# Mutating a minibinder against ribonuclease P protein

The target is the ribonuclease P protein component from the Patescibacteria group.

Target sequence: MFAQKNRLTKDKEFENVFKNGRSSYDKIIGLKITKNGLDYSRFGVLVSNKISKKAVARNKIKRRVRAVIEKIGLDLKPGYDCVAITLAPILERTYQDMEKSLVKHFKKLKTLKQ

Starting binder sequence: QHDKDAAELMEELLDAMGSAAKEILKIFKKARKKHPHSYKAMVKETRKKLKGKPGKQKLFNEAVSAVKFMM

Modelled complex:
Amino acid sequence: MFAQKNRLTKDKEFENVFKNGRSSYDKIIGLKITKNGLDYSRFGVLVSNKISKKAVARNKIKRRVRAVIEKIGLDLKPGYDCVAITLAPILERTYQDMEKSLVKHFKKLKTLKQ
Amino acid sequence: QHDKDAAELMEELLDAMGSAAKEILKIFKKARKKHPHSYKAMVKETRKKLKGKPGKQKLFNEAVSAVKFMM
């Protein structure tokens, strides 16, 4: 599921989600989702430069958030482009905190299979 | 303190959106310098500068709603 094809990598892909997407926000993560016309879903994670100016630190946060999305993704409907926007309070949050936030967002946006 | 917290949150949110919000963030930062004590004035000035750019205006309005919800 989270092979190379399941990753948003191009600026145009991110821009499309921002232009056309529906959103849900809390204090640590924002989630934006739009339909993509494919038979599989794609995911991107954005981390503010204000969280860290060091690329290594930002990539660590991206990896943690992506791992949570990969676990949740087993229950997600196909055909969505999804962007997680991480905010500064995420630095002090556990895997479980991030999972609860993202599950709540995916449910609110009606993208879970059940 | 409320205005300062809201302005910092808006900058963080716009920065996190990357290239999609780069111009919006630049305009908001200029509005903050012009109105350093009023988040409401920063928002109003930014909306004015985004007139004629409906995609960016829509994205900024969504960010305003998100900041309000997160406060």

All structures and mutation effects here are computed predictions, not measurements.

## K58Q

Binder K58, on helix 4, only grazes target K19. If we introduce K58Q, predicted binding holds steady, and the starting design remains the incumbent, our best so far. The variant cannot be placed reliably on the target, but the tie suggests that this positive charge contributes little.

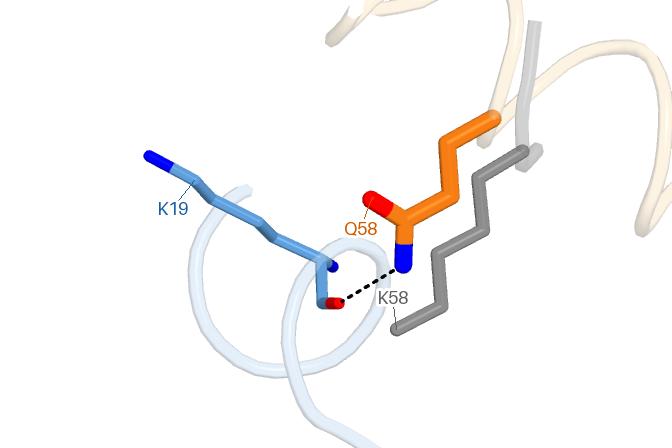
K58Q beside target K19, with the old side chain in gray, the new one in orange and target residues in blue. Throughout, dashed lines are the polar contacts of just the one model drawn; the text follows the consensus of the predictions, so the two can differ.

## M70R

Binder M70, on helix 4, rests against target Y25, D26 and L87. M70R is predicted to be unfavorable for binding and is dropped. No dependable pose emerges, though a charged arginine plausibly suits the tyrosine and leucine surfaces less well than methionine does.

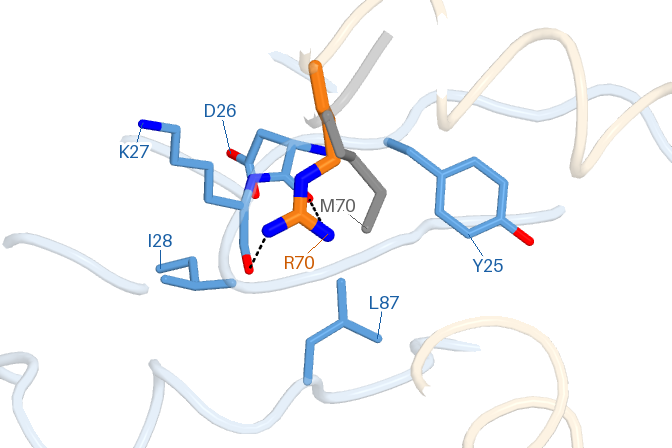
M70R with target Y25, D26, K27, I28 and L87.

## M17E and K58E

Binder M17, on helix 1, lies against target F18, while binder K58 brushes target K19. All told, the double variant is expected to bind more weakly, so the incumbent stays. Its geometry is uncertain. A carboxylate beside a phenyl ring may be costly, but either mutation could be responsible.

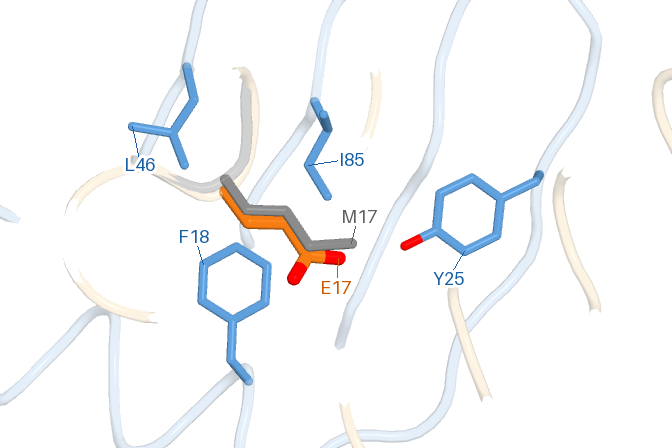
M17E laid onto the earlier design's pose, with target F18, Y25, L46 and I85.

## L13Y and A66V

Binder L13 on helix 1 and A66 on helix 4 both contact target Y25. Modelling L13Y with A66V suggests poorer binding, and neither is kept. The new contacts are unresolved; enlarging two neighbors of the same ring may crowd it.

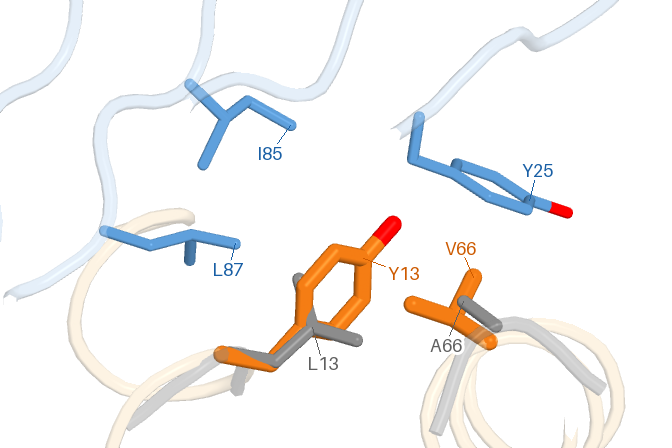
L13Y and A66V with target Y25, I85 and L87.

## A66G and F69Q

Binder A66 and F69, a turn apart on helix 4, both lean on target Y25. After A66G and F69Q, predicted binding moves upward, and this variant becomes the incumbent.

G66 hardly meets target Y25, while Q69 packs against it and hydrogen-bonds to its backbone, which phenylalanine's side chain cannot do. Binder E12 also gains packing and a hydrogen bond with target S48, and binder L13 reaches target I85. Less bulk may let both helices settle more snugly, although the credit belongs to the pair.

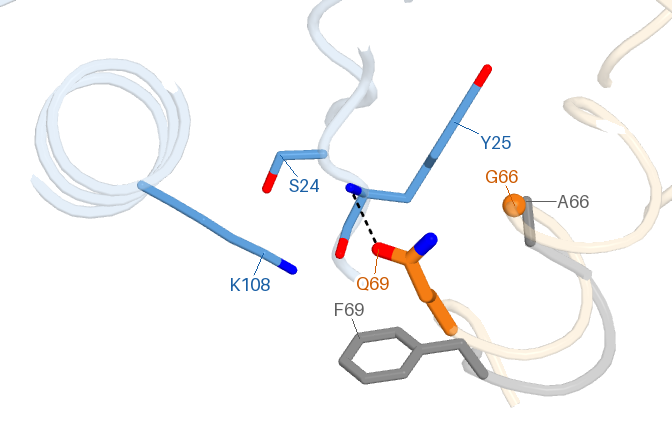
F69Q and A66G with target S24, Y25 and K108.

## S19D and Q69Y

Binder S19, on helix 2, skims target D11 and E15, and binder Q69 bonds to the backbone of target Y25. If we introduce S19D and Q69Y, we see far looser predicted binding and keep the incumbent. Without a trustworthy pose, there are two suspects: aspartate may repel the acidic target residues, and tyrosine may forfeit the backbone bond.

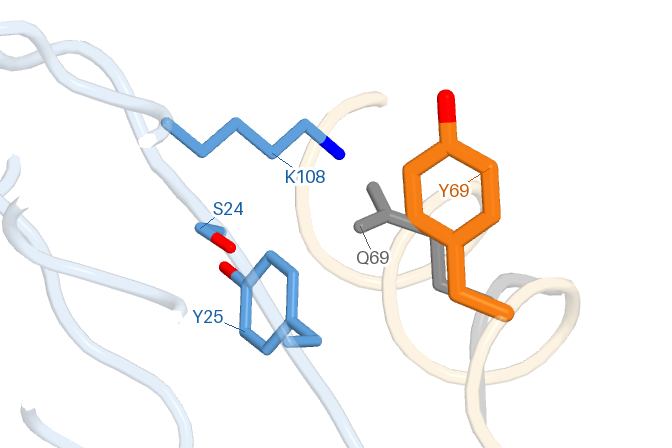
Q69Y with target S24, Y25 and K108.

## E12D and L13T

On helix 1, binder E12 hydrogen-bonds to target S48 and the A88 backbone, and packs against S48, K50 and L87. Binder L13 touches target Y25 and I85. Together, E12D and L13T are predicted to be strongly unfavorable and are discarded. The variant has no reliable placement. Shortening adjacent side chains may loosen this helix's fit, but their effects cannot be separated here.

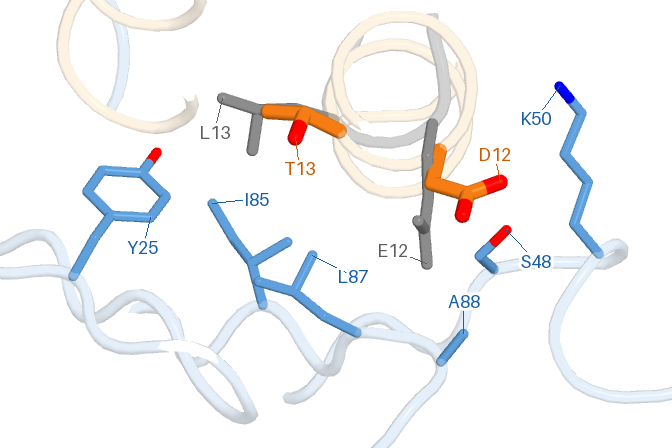
E12D and L13T with target Y25, S48, K50, I85, L87 and A88.

## D15Q

Binder D15, on helix 1, touches and hydrogen-bonds to target N49. All told, the D15Q variant is expected to bind about as well, and the incumbent stays. Glutamine keeps the packing and bonds to the N49 backbone, apparently an even exchange of polar contacts.

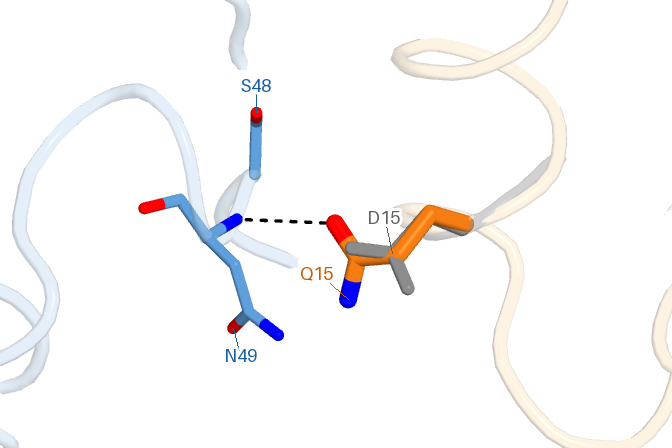
D15Q with target S48 and N49.

## E12D and A20L

Binder E12 engages target S48, K50, L87 and A88, while binder A20, on helix 2, meets target F18. Modelling E12D with A20L suggests essentially unchanged binding, so neither is carried forward.

D12 retains both hydrogen bonds, and L20 spreads across target F14, E15 and F18. Binder D15 trades its bond to target N49 for bonds to S48 and the K50 backbone, while binder M17 loses target I85. Gains and losses may cancel. Aspartate's acceptance here casts suspicion on L13T in the earlier pair, although A20L could be masking a cost.

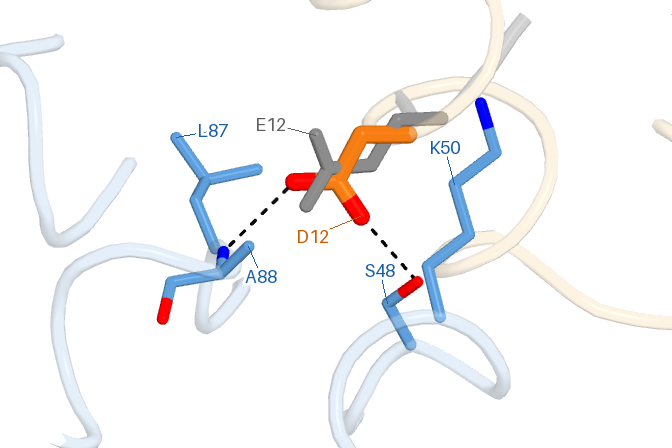
E12D with target S48, K50, L87 and A88.

## Q69F and M70Q

Binder Q69 holds the backbone of target Y25, and binder M70 covers target Y25 and L87. After Q69F and M70Q, predicted binding moves sharply downward, and the pair is dropped. The pose is uncertain, but the likely costs are a lost hydrogen bond and a polar amide where nonpolar packing used to be.

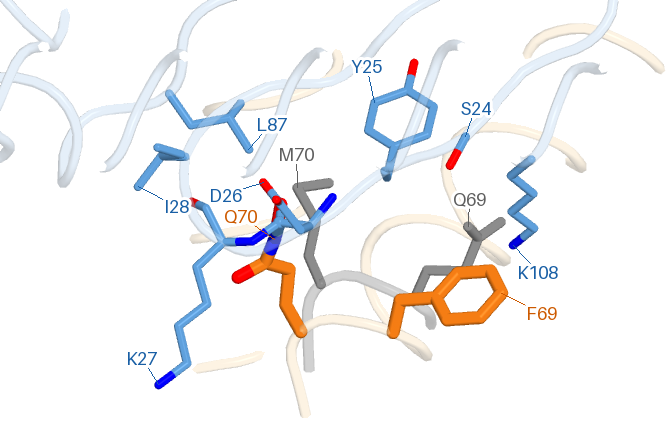
M70Q and Q69F with target residues including Y25, D26 and L87.

## Q69V

Binder Q69, with its packing and backbone bond to target Y25, now changes alone. If we introduce Q69V, predicted binding stays about level, and the incumbent keeps glutamine.

V69 rests on target D26 instead, and binder S19 gains a hydrogen bond to target E15. Binder L13 loses target I85, and binder K58 loses its bond to the target K19 backbone. Glutamine's hydrogen bond therefore looks replaceable, at least when a compact residue takes its place.

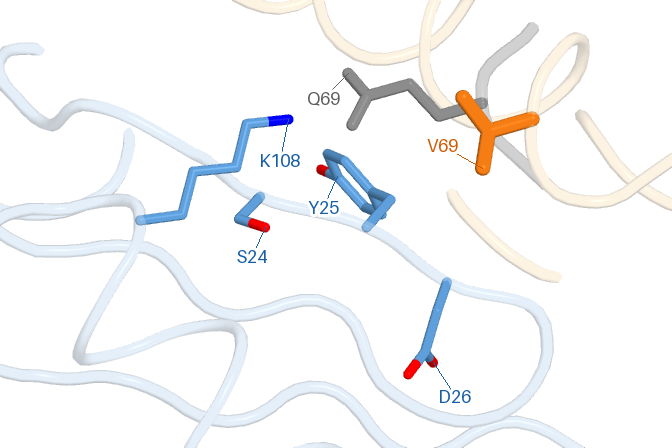
Q69V with target S24, Y25, D26 and K108.

## I24L and Q69Y

Binder I24, on helix 2, has no consistent contact with the target, whereas Q69 engages target Y25. I24L with Q69Y is predicted to be unfavorable and is not kept.

L24 likewise finds no lasting partner. Y69 only skims target Y25, K27 and K108, and binder L13 loses target I85. Each variant that restores a ring at position 69 has fared worse, suggesting a poor fit for aromatics, though none isolates that change.

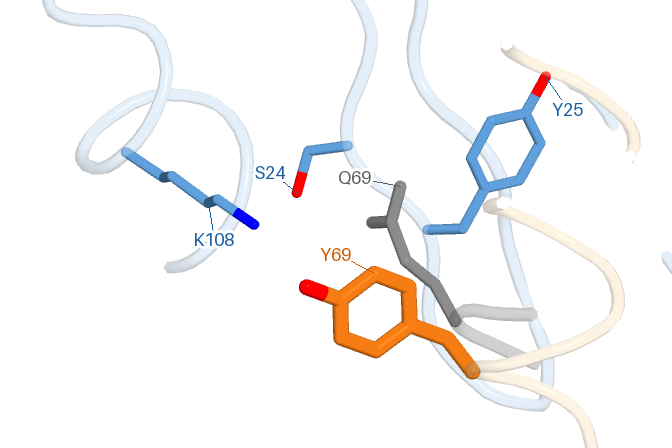
Q69Y with target S24, Y25 and K108.

## E12L and E62Q

Binder E12 bonds to target S48 and A88, and binder E62, on helix 4, forms a salt bridge with target K32. All told, the E12L and E62Q variant is expected to bind more weakly, so the incumbent stands.

L12 touches only target K50. Q62 hydrogen-bonds to target K32 and the backbones of K19 and G21. Elsewhere, binder E11 gains a salt bridge to target K50 and binder S19 a bond to target D11, while binder D15 loses its bond to target N49. The new contacts apparently cannot repay the loss of those the two carboxylates made.

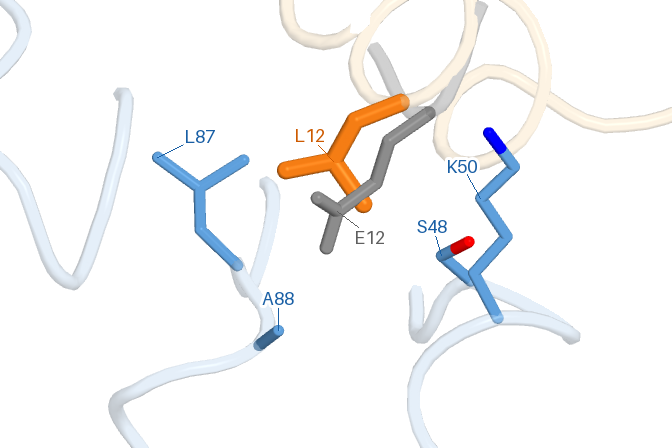
E12L with target S48, K50, L87 and A88.

## G66L

Binder G66 makes only glancing contact with target Y25. Modelling G66L suggests much poorer binding, and glycine stays. No reliable pose is available, but this single mutation pins the loss on position 66. A light contact need not mean spare room: the helix probably passes too close to the target to fit leucine.

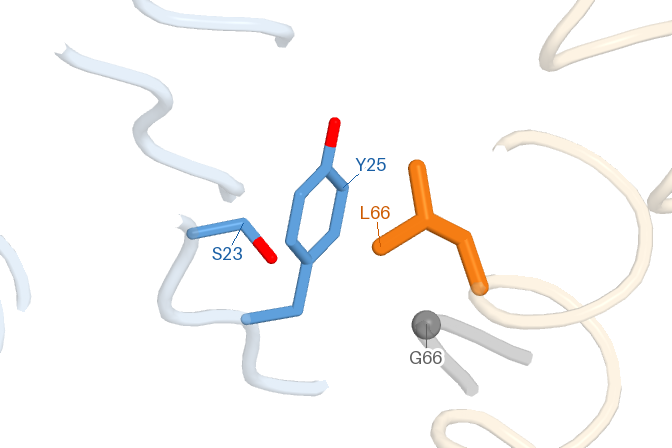
G66L with target S23 and Y25.

## E62D

Binder E62 pairs its charge with target K32. After E62D, predicted binding moves upward, giving a new incumbent. D62 keeps the salt bridge and adds hydrogen bonds to target S23 and Y25, although binder M70 slips off Y25. Being one methylene shorter seems to put the same charge within reach of more partners.

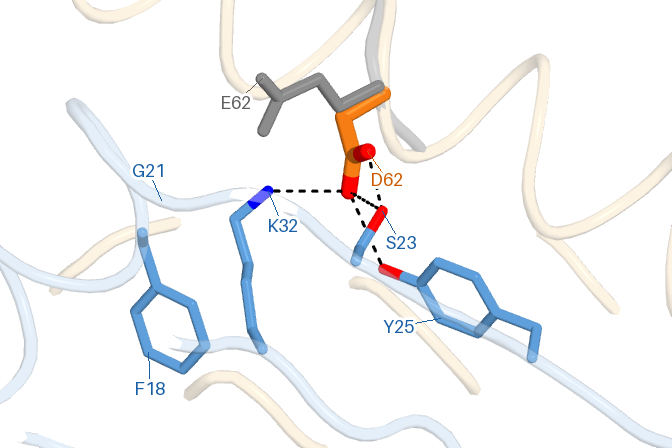
E62D with target F18, G21, S23, Y25 and K32.

## E12L and D62L

Binder E12 bonds to target S48 and A88, and binder D62 to target S23, Y25 and K32. If we introduce E12L and D62L, we see far looser predicted binding and keep both acids. The variant's placement is unclear, but leucine side chains can form neither hydrogen bonds nor salt bridges, so both polar networks are probably lost.

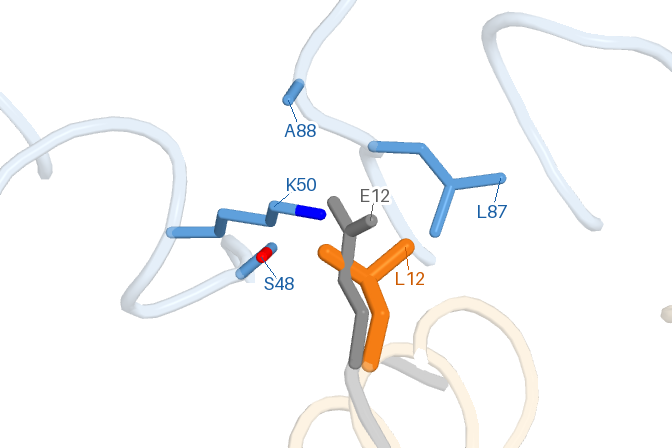
E12L laid onto the earlier design's pose, with target S48, K50, L87 and A88.

## K48R

Binder K48, on helix 3, makes no persistent target contact. K48R is predicted to be neutral and is not adopted. Arginine also stays out of the interface, though binder D15 gains a bond to the target N49 backbone. A tie is reasonable for a swap that preserves charge away from the binding surface.

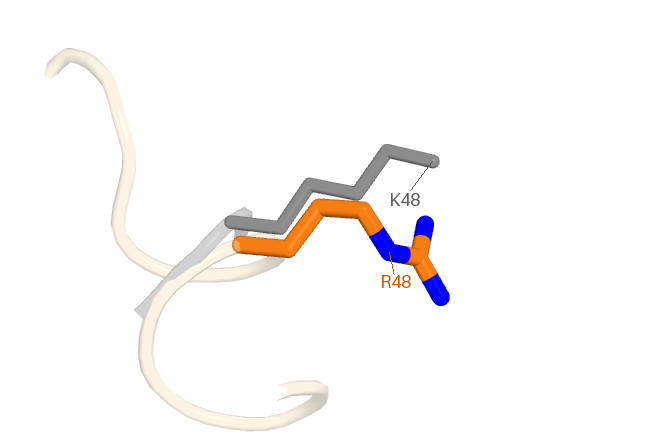
K48R, with no target residue close enough to be drawn.

## L13D and L59I

Binder L13 lies against target Y25 and I85, and binder L59, on helix 4, against target F18. All told, the L13D and L59I variant is predicted to bind far more strongly and becomes the incumbent.

D13 both touches and hydrogen-bonds to target Y25, while I59 spans target F18 and K19. Binder M17 reaches target K32, binder M70 regains target Y25, and binder K58 moves its backbone bond from target K19 to G21. In exchange, binder D15 loses packing with target N49, and binder D62 its bond to target S23. Tyrosine is polar as well as aromatic, which may explain why aspartate suits it, but the reshaped packing at position 59 could matter as much.

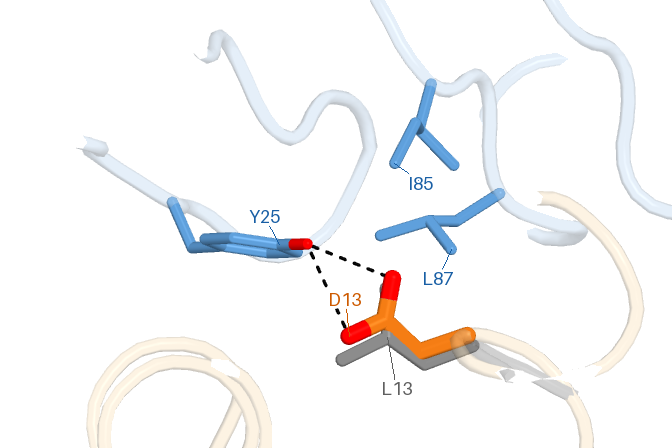
L13D with target Y25, I85 and L87.

## The final design

The best design overall carries L13D, L59I, E62D, A66G and F69Q. It is predicted to bind far better than the start, with a confidently modelled interface.

Final sequence: QHDKDAAELMEEDLDAMGSAAKEILKIFKKARKKHPHSYKAMVKETRKKLKGKPGKQKIFNDAVSGVKQMM

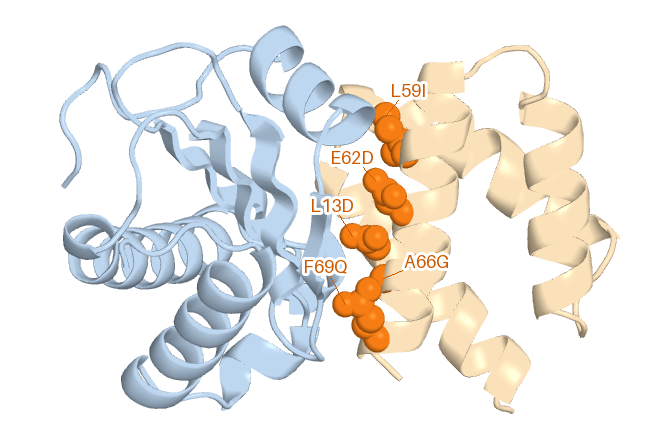
The whole final complex, with the target in pale blue, the binder in pale orange and side chains that differ from the start as orange spheres.

## What this target wants from a binder

Around target Y25, the predictions favor compact, partly polar partners: aspartate at binder position 13, glycine at 66, and glutamine at 69, where valine does about as well. Binder M70 supplies nonpolar packing across target Y25 and L87.

They also favor acids at binder positions 12 and 62. E12 hydrogen-bonds to target S48 and the A88 backbone. At 62, near target K32, aspartate over glutamate is the only gain traced to a single mutation, although D62 is not among the final model's clearest contacts.

Target F18 is best met by nonpolar side chains, here binder M17, A20 and I59. Binder D15, S19 and K58 add hydrogen bonds to target N49, D11 and G21, respectively, and positions 15 and 58 tolerate glutamine.

The predictions argue most directly against bulk at binder position 66 and arginine at 70. On the less certain evidence of paired mutations, they also discourage aromatics at 69, leucine at 12 or 62, tyrosine or threonine at 13, glutamine at 70, and acids at 17 or 19.